The target is a bacterial mRNA interferase.

Target sequence: MRRRWALLEADLGHPHGHEQGFLRPVLVISNEAFNQASGLLTVVPATSVKPDRRPHPFEVFLPAGAAGNPLDSILLPHQIRTIAAHRIRRLCGRLTDRQLRHEVADKVLRHLEFLDLLGLDEEP

Starting binder sequence: MKKKLIKEFVEAVEKEFENDEITIEEIAQPLKQFLKNAKKQGMTLEELIEMLEELPELKGISADMRVFIELLIEAIKARLKKKQ

Co-folded model of the target and the binder:
């Protein structure tokens, strides 16, 4: 099963003594060959939000249902991280919207300042 | 030219992974230097994609670096498509 672009619930809680830690939705952006070979996933965390929360320019708005998320959410590309696959608890759904996929990728690259080095600062 | 760029990238990656604690920003630096050097040599975006596609096959490339390379290739391809 391919996990790239899947929204998953991951246990990001204490390494210490708890069966359940803090569960967060995370969007998988690493390729599936790597995911299977390494036992790792590179992910962008998400948080659910109330209607008056506006995304910052470095965030990506994820409407309810867009990746199986039950509530409007915000993806946090600047908090990209790699986690062990054994921390995954369940599948929420998949992000299929190609424009949102590009937006997530773009904001990861902007956070790390890759696009300005190539003169590619304009929006896709 | 291309061989020199790849050699310098590999050397920078190897030097960074001698550190016990490395941030995502530090992981990104060898790739940023590679891009800067490729730009100085006047590489086209198409040539850059070809070289970037070779980098993940190199030994010692971290998970985060592989993701950055893949995202970058996708971003460049998307912009080349818009020029149609």

Every structure and every effect on binding described here is a computational prediction, not an experimental measurement.

What does L45A, in the binder's third helix, do to the starting design? It ranks about the same, so the starting design remains the reference, the best design so far against which each round is compared. Leu45 only grazes the target's Leu120, and the shorter alanine makes no lasting contact, which suggests that this touch contributes little.

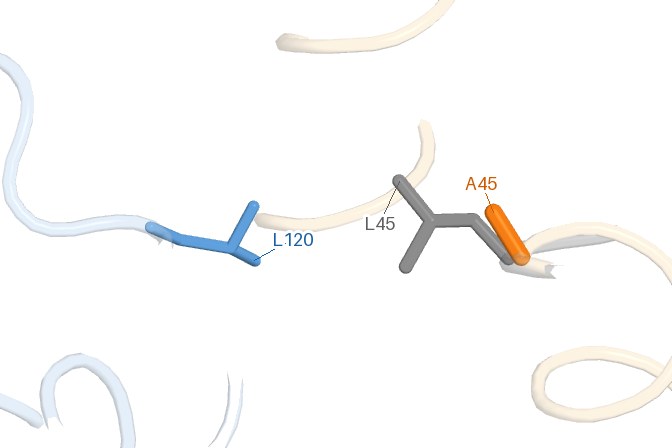
L45A is shown near the target's Leu120, with the old side chain gray, the new one orange and target residues blue. Here and below, any dashes link polar atoms that lie close in one sampled model; the text follows the consensus of the predictions, so the two can differ.

How does L71M/A75S fare in the binder's fourth helix? The pair is disfavored by the calculation and is dropped. In the reference, Leu71 rests against the target's Ala105, Val108 and Leu109, while Ala75 brushes its Leu109 and Leu115. The variant cannot be placed reliably on the target. A more flexible methionine or a polar serine might suit this greasy surface less well, but the round cannot separate them.

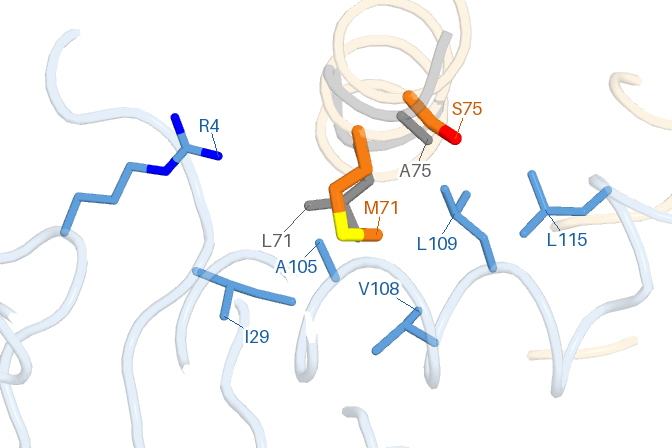
L71M/A75S is shown with the target's Arg4, Ile29, Ala105, Val108, Leu109 and Leu115.

What happens with R66I, earlier in the same helix? The ranking hardly moves, and the reference stands. Arg66 lies against the target's Phe34, whereas isoleucine only skims Phe34 and Asn31. Neither the charge nor the reach of arginine seems essential here.

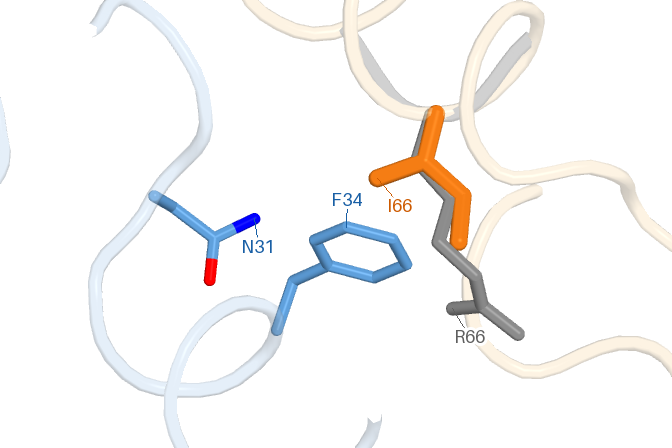
R66I is shown beside the target's Asn31 and Phe34.

What is the effect of L72S, also in the fourth helix? It is predicted to weaken binding and is set aside. Leu72 meets the target's Leu109, and with serine the model finds no dependable binding arrangement. A small hydroxyl-bearing side chain probably leaves hydrophobic space unfilled.

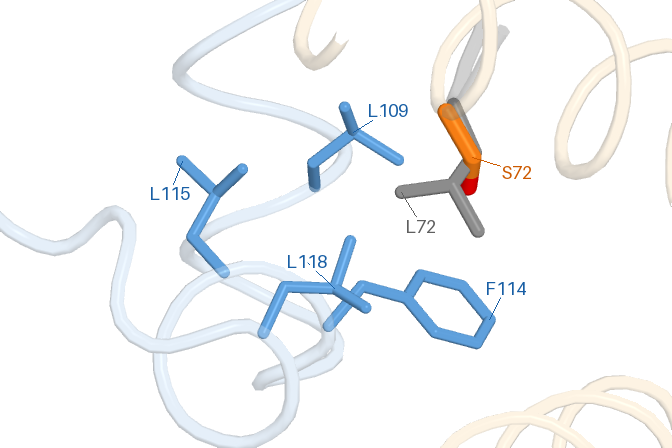
L72S is shown with the target's Leu109, Phe114, Leu115 and Leu118.

How does L71F compare with the reference? It ranks higher and becomes the new reference. Phenylalanine keeps the leucine's contacts with the target's Ala105, Val108 and Leu109 and extends to its Trp5 and Ile29. The larger ring appears to fill a hydrophobic pocket between the target's helix and neighboring strand more completely. Nearby, the salt bridge to the target's Arg4 passes from the binder's Glu74 to its Glu70.

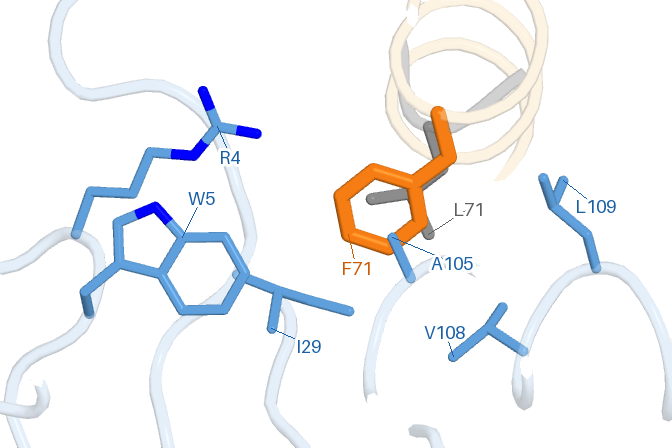
L71F is shown among the target's Arg4, Trp5, Ile29, Ala105, Val108 and Leu109.

What comes of L45Y/F71S? The calculation strongly disfavors it, so Leu45 and Phe71 stay. No trustworthy complex emerges. Serine cannot span the target's pocket from Trp5 to Leu109 as the ring does, which is a plausible cause, although the bulky tyrosine replacing the binder's Leu45 may also contribute.

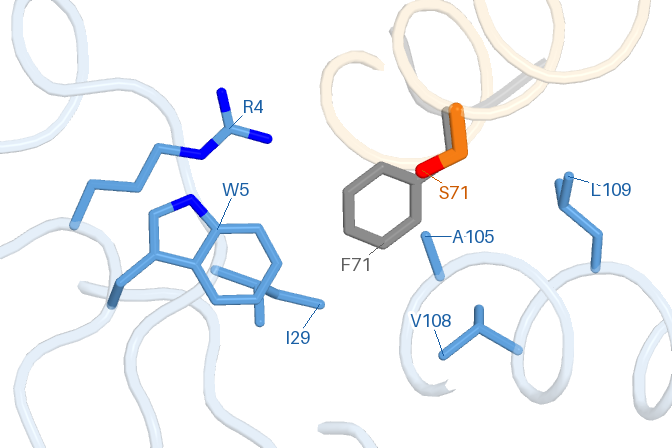
The F71S change of this pair is shown with the target's Arg4, Trp5, Ile29, Ala105, Val108 and Leu109.

Where does R79Y, late in the fourth helix, rank? It falls below the reference and is not kept. Arg79 forms a salt bridge with the target's Asp106, donates a hydrogen bond to the backbone of its Leu120 and leans on that residue. Tyrosine retains only the nonpolar contact, and the binder's Glu70 also loses its hydrogen bond to the target's Asn31. The arginine's polar bonds seem to outweigh any repulsion from the target's nearby Arg110.

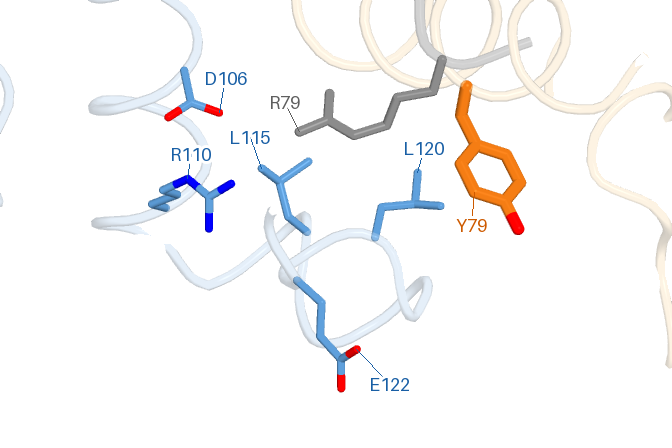
R79Y is shown with the target's Asp106, Arg110, Leu115, Leu120 and Glu122.

What does K32I do in the binder's second helix? It is predicted to weaken binding sharply, and the lysine stays. Lys32 does two jobs: its carbon chain lies along the target's Phe114 and Leu117, and its charged tip bonds to the target's Glu113 and the backbone of Leu112. Isoleucine preserves the first job but cannot do the second, which likely explains much of the drop. The binder's Leu72 also loses touch with the target's Phe114.

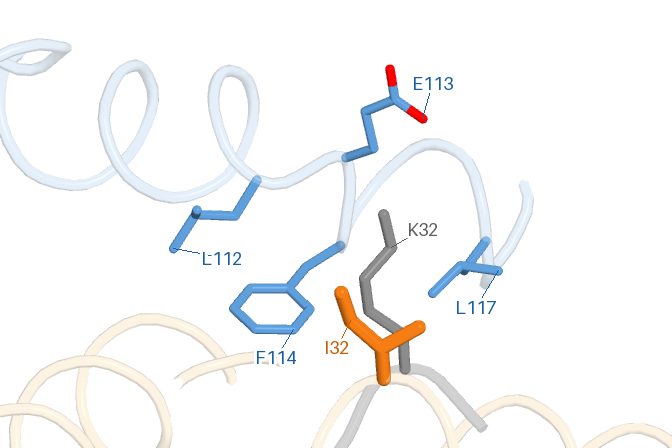
K32I is shown with the target's Leu112, Glu113, Phe114 and Leu117.

How is L72F received? It ranks far lower and is discarded. In the current reference, Leu72 sits against the target's Leu109 and Phe114, but the phenylalanine variant has no reliable placement. Since serine also ranks lower here, the site seems to need both nonpolar character and a particular size, with a ring perhaps too bulky.

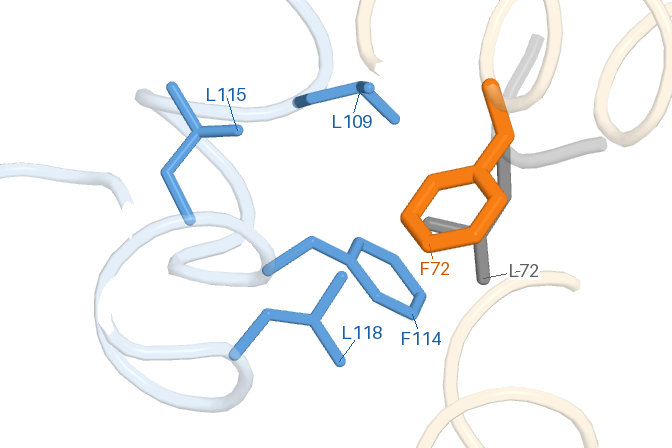
L72F is shown with the target's Leu109, Phe114, Leu115 and Leu118.

What follows from L31A/F71R, one change in the second helix and one in the fourth? The pair is heavily disfavored, leaving the reference as it is. The binder's Leu31 normally presses on the target's Phe114, and its Phe71 fills the pocket by the target's Ile29 and Val108. The model cannot settle on a complex for the variant. Shrinking one hydrophobic contact and putting a charge into another could each be costly, and their shares are unknown.

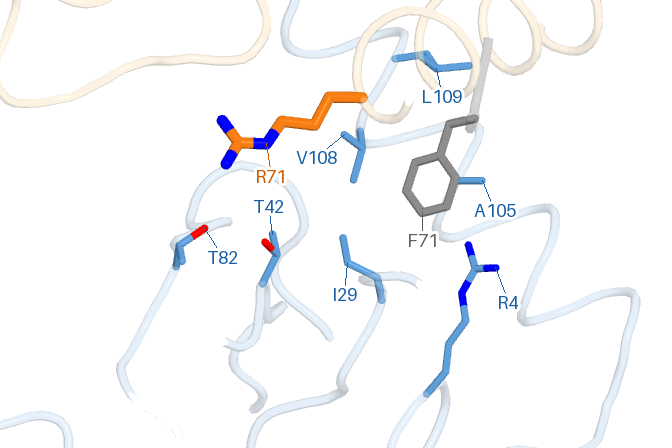
F71R, with the variant laid onto the earlier design's pose, is shown with the target's Arg4, Ile29, Thr42, Thr82, Ala105, Val108 and Leu109.

What does R66Y/A75I bring to the fourth helix? The pair is favored by the calculation, and both changes enter the reference. Where Ala75 only brushes the target's Leu109 and Leu115, isoleucine fits against both and reaches its His102 and Asp106. Tyr66 rests on the target's Asn31, whereas the arginine rested on Phe34. The binder's Glu74 gains a hydrogen bond to the target's His102, while its Glu70 loses one to Asn31. Better filling at position 75 is an appealing explanation, but neither change is tested alone.

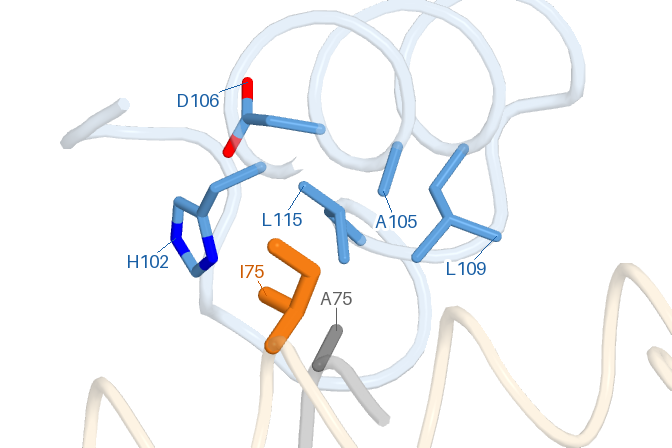
The A75I change of this pair is shown with the target's His102, Ala105, Asp106, Leu109 and Leu115.

Does I76V, at the next position, make a difference? The calculation sees essentially none, and Ile76 is retained. Isoleucine lies against the target's Leu118, while valine, one carbon smaller, only glances off Leu118 and Leu120. This contact apparently tolerates a little loosening.

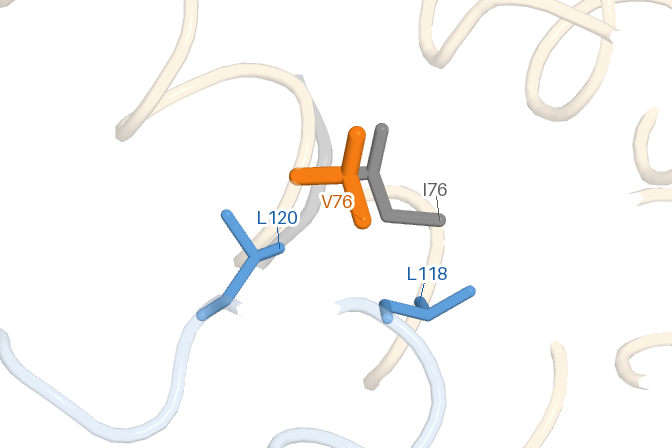
I76V is shown near the target's Leu118 and Leu120.

And what of I75V? It ranks level with the reference, which keeps Ile75. Valine maintains the contacts with the target's His102, Asp106, Leu109 and Leu115 and adds Ala105. Either branched nonpolar side chain seems able to cover this stretch of target helix.

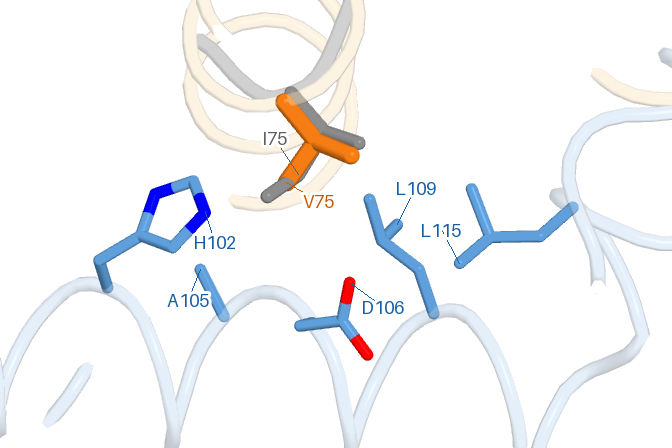
I75V is shown with the target's His102, Ala105, Asp106, Leu109 and Leu115.

What is the result of V67L, in the same binder helix? It is predicted to strengthen binding and is carried forward. Val67 touches the target's Ile29 and Ser30, whereas leucine touches only Ile29, and the binder's Phe68 loses contact with the target's Val108. These contacts do not explain the gain. Leucine generally suits a helix better than valine does, which may play a part.

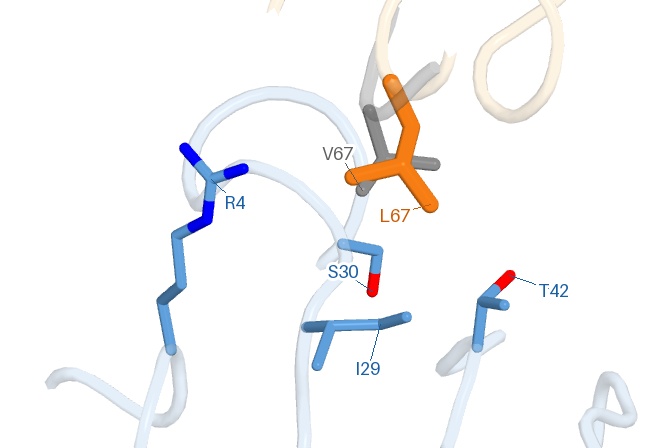
V67L is shown with the target's Arg4, Ile29, Ser30 and Thr42.

How does E14K/A63K, in the first and fourth helices, perform? It ranks lower and is not adopted. The binder's position 14 has no lasting target contact with either side chain. Ala63 sits against the target's Phe34, and lysine keeps that contact while adding Ala33. The binder's Leu67 also shifts from the target's Ile29 to Ser30, hinting at an altered fit, but the pair leaves the cause open.

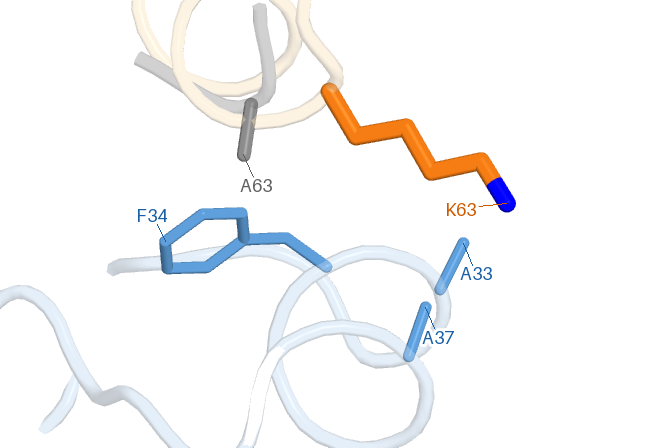
The A63K change of this pair is shown with the target's Ala33, Phe34 and Ala37.

What does A63K do by itself? It too is disfavored, so Ala63 stays, and E14K is not needed to produce a drop. Lysine again touches the target's Ala33 and Phe34. The binder's Asp64 now meets Phe34 and loses its hydrogen bond to the target's Thr42. The long, charged side chain may nudge this end of the helix out of place, so additional contacts need not mean a better fit.

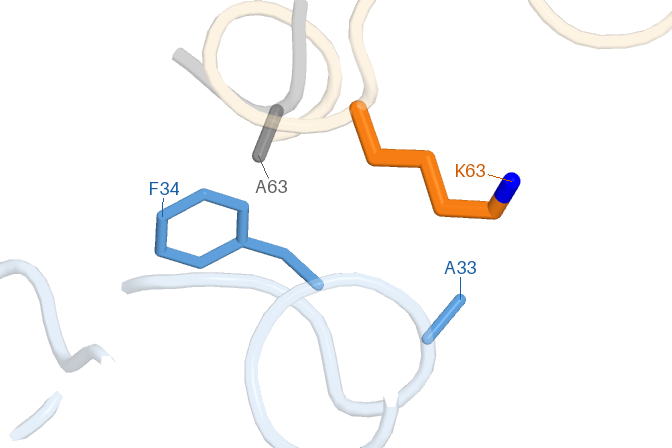
A63K is shown beside the target's Ala33 and Phe34.

How does F71D turn out? A large loss of binding is predicted, and Phe71 remains. With aspartate in place of the ring that contacts the target's Trp5, Ile29, Ala105, Val108 and Leu109, no credible complex is found. Burying a short, charged side chain among nonpolar groups is costly, and this single change supports the view that the pocket needs hydrophobic bulk.

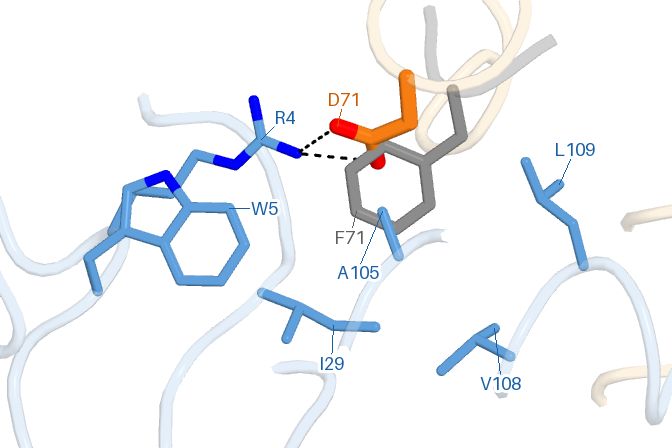
F71D is shown among the target's Arg4, Trp5, Ile29, Ala105, Val108 and Leu109.

What does L35P do in the second helix? It ranks far below the reference and is rejected. Leu35 nestles against the target's Phe114 and Leu118, and the proline variant has no dependable position on the target. Proline removes the leucine's reach and lacks the backbone hydrogen a helix needs, so it may also distort the helix that carries the binder's Leu31 and Lys32.

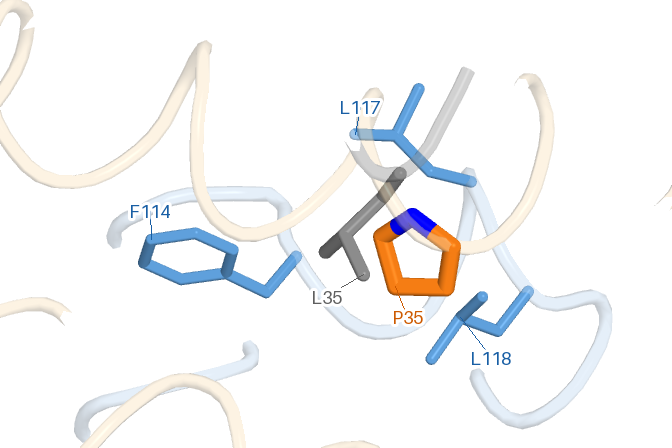
L35P, with the variant laid onto the earlier design's pose, is shown with the target's Phe114, Leu117 and Leu118.

The best design overall carries R66Y/V67L/L71F/A75I, all in the fourth helix. It ranks far higher than the starting design, and its interface is modelled with confidence.

Final binder sequence: MKKKLIKEFVEAVEKEFENDEITIEEIAQPLKQFLKNAKKQGMTLEELIEMLEELPELKGISADMYLFIEFLIEIIKARLKKKQ

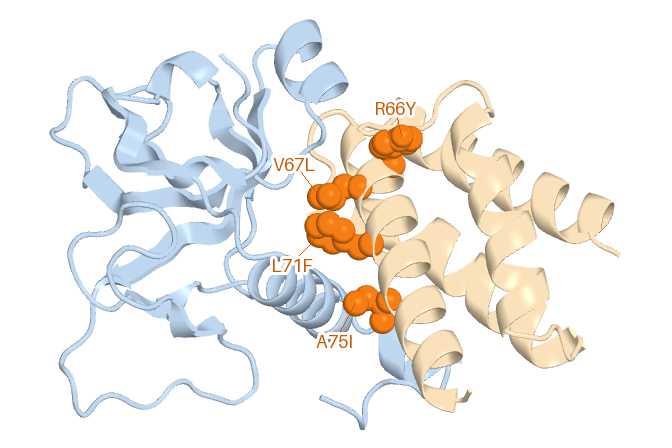
The whole final complex is shown with the target pale blue, the binder pale orange and the side chains that differ from the start as orange spheres.

For this target, the predictions favor a hydrophobic center supplied by the binder's second and fourth helices. Position 71 does best with phenylalanine, reaching the target's Trp5 and Ile29 as well as Ala105, Val108 and Leu109. Leucine is the preferred residue of those tried at 67 and 72, and isoleucine or valine serves at 75 and 76. The binder's Leu31, Leu35 and Phe68 surround the target's Phe114, although their side-chain needs are less directly tested.

Around that center, the predictions favor long, positively charged side chains with specific partners: Lys32 for the target's Glu113 and Leu112 backbone, and Arg79 for its Asp106 and Leu120 backbone. Binder positions 45 and 66 appear more forgiving, while 63 does better with alanine than with lysine. The changes to avoid are small polar or charged residues at 71, serine or phenylalanine at 72, proline in the second helix, and replacements at 32 or 79 that keep the nonpolar contact but give up the polar bonds.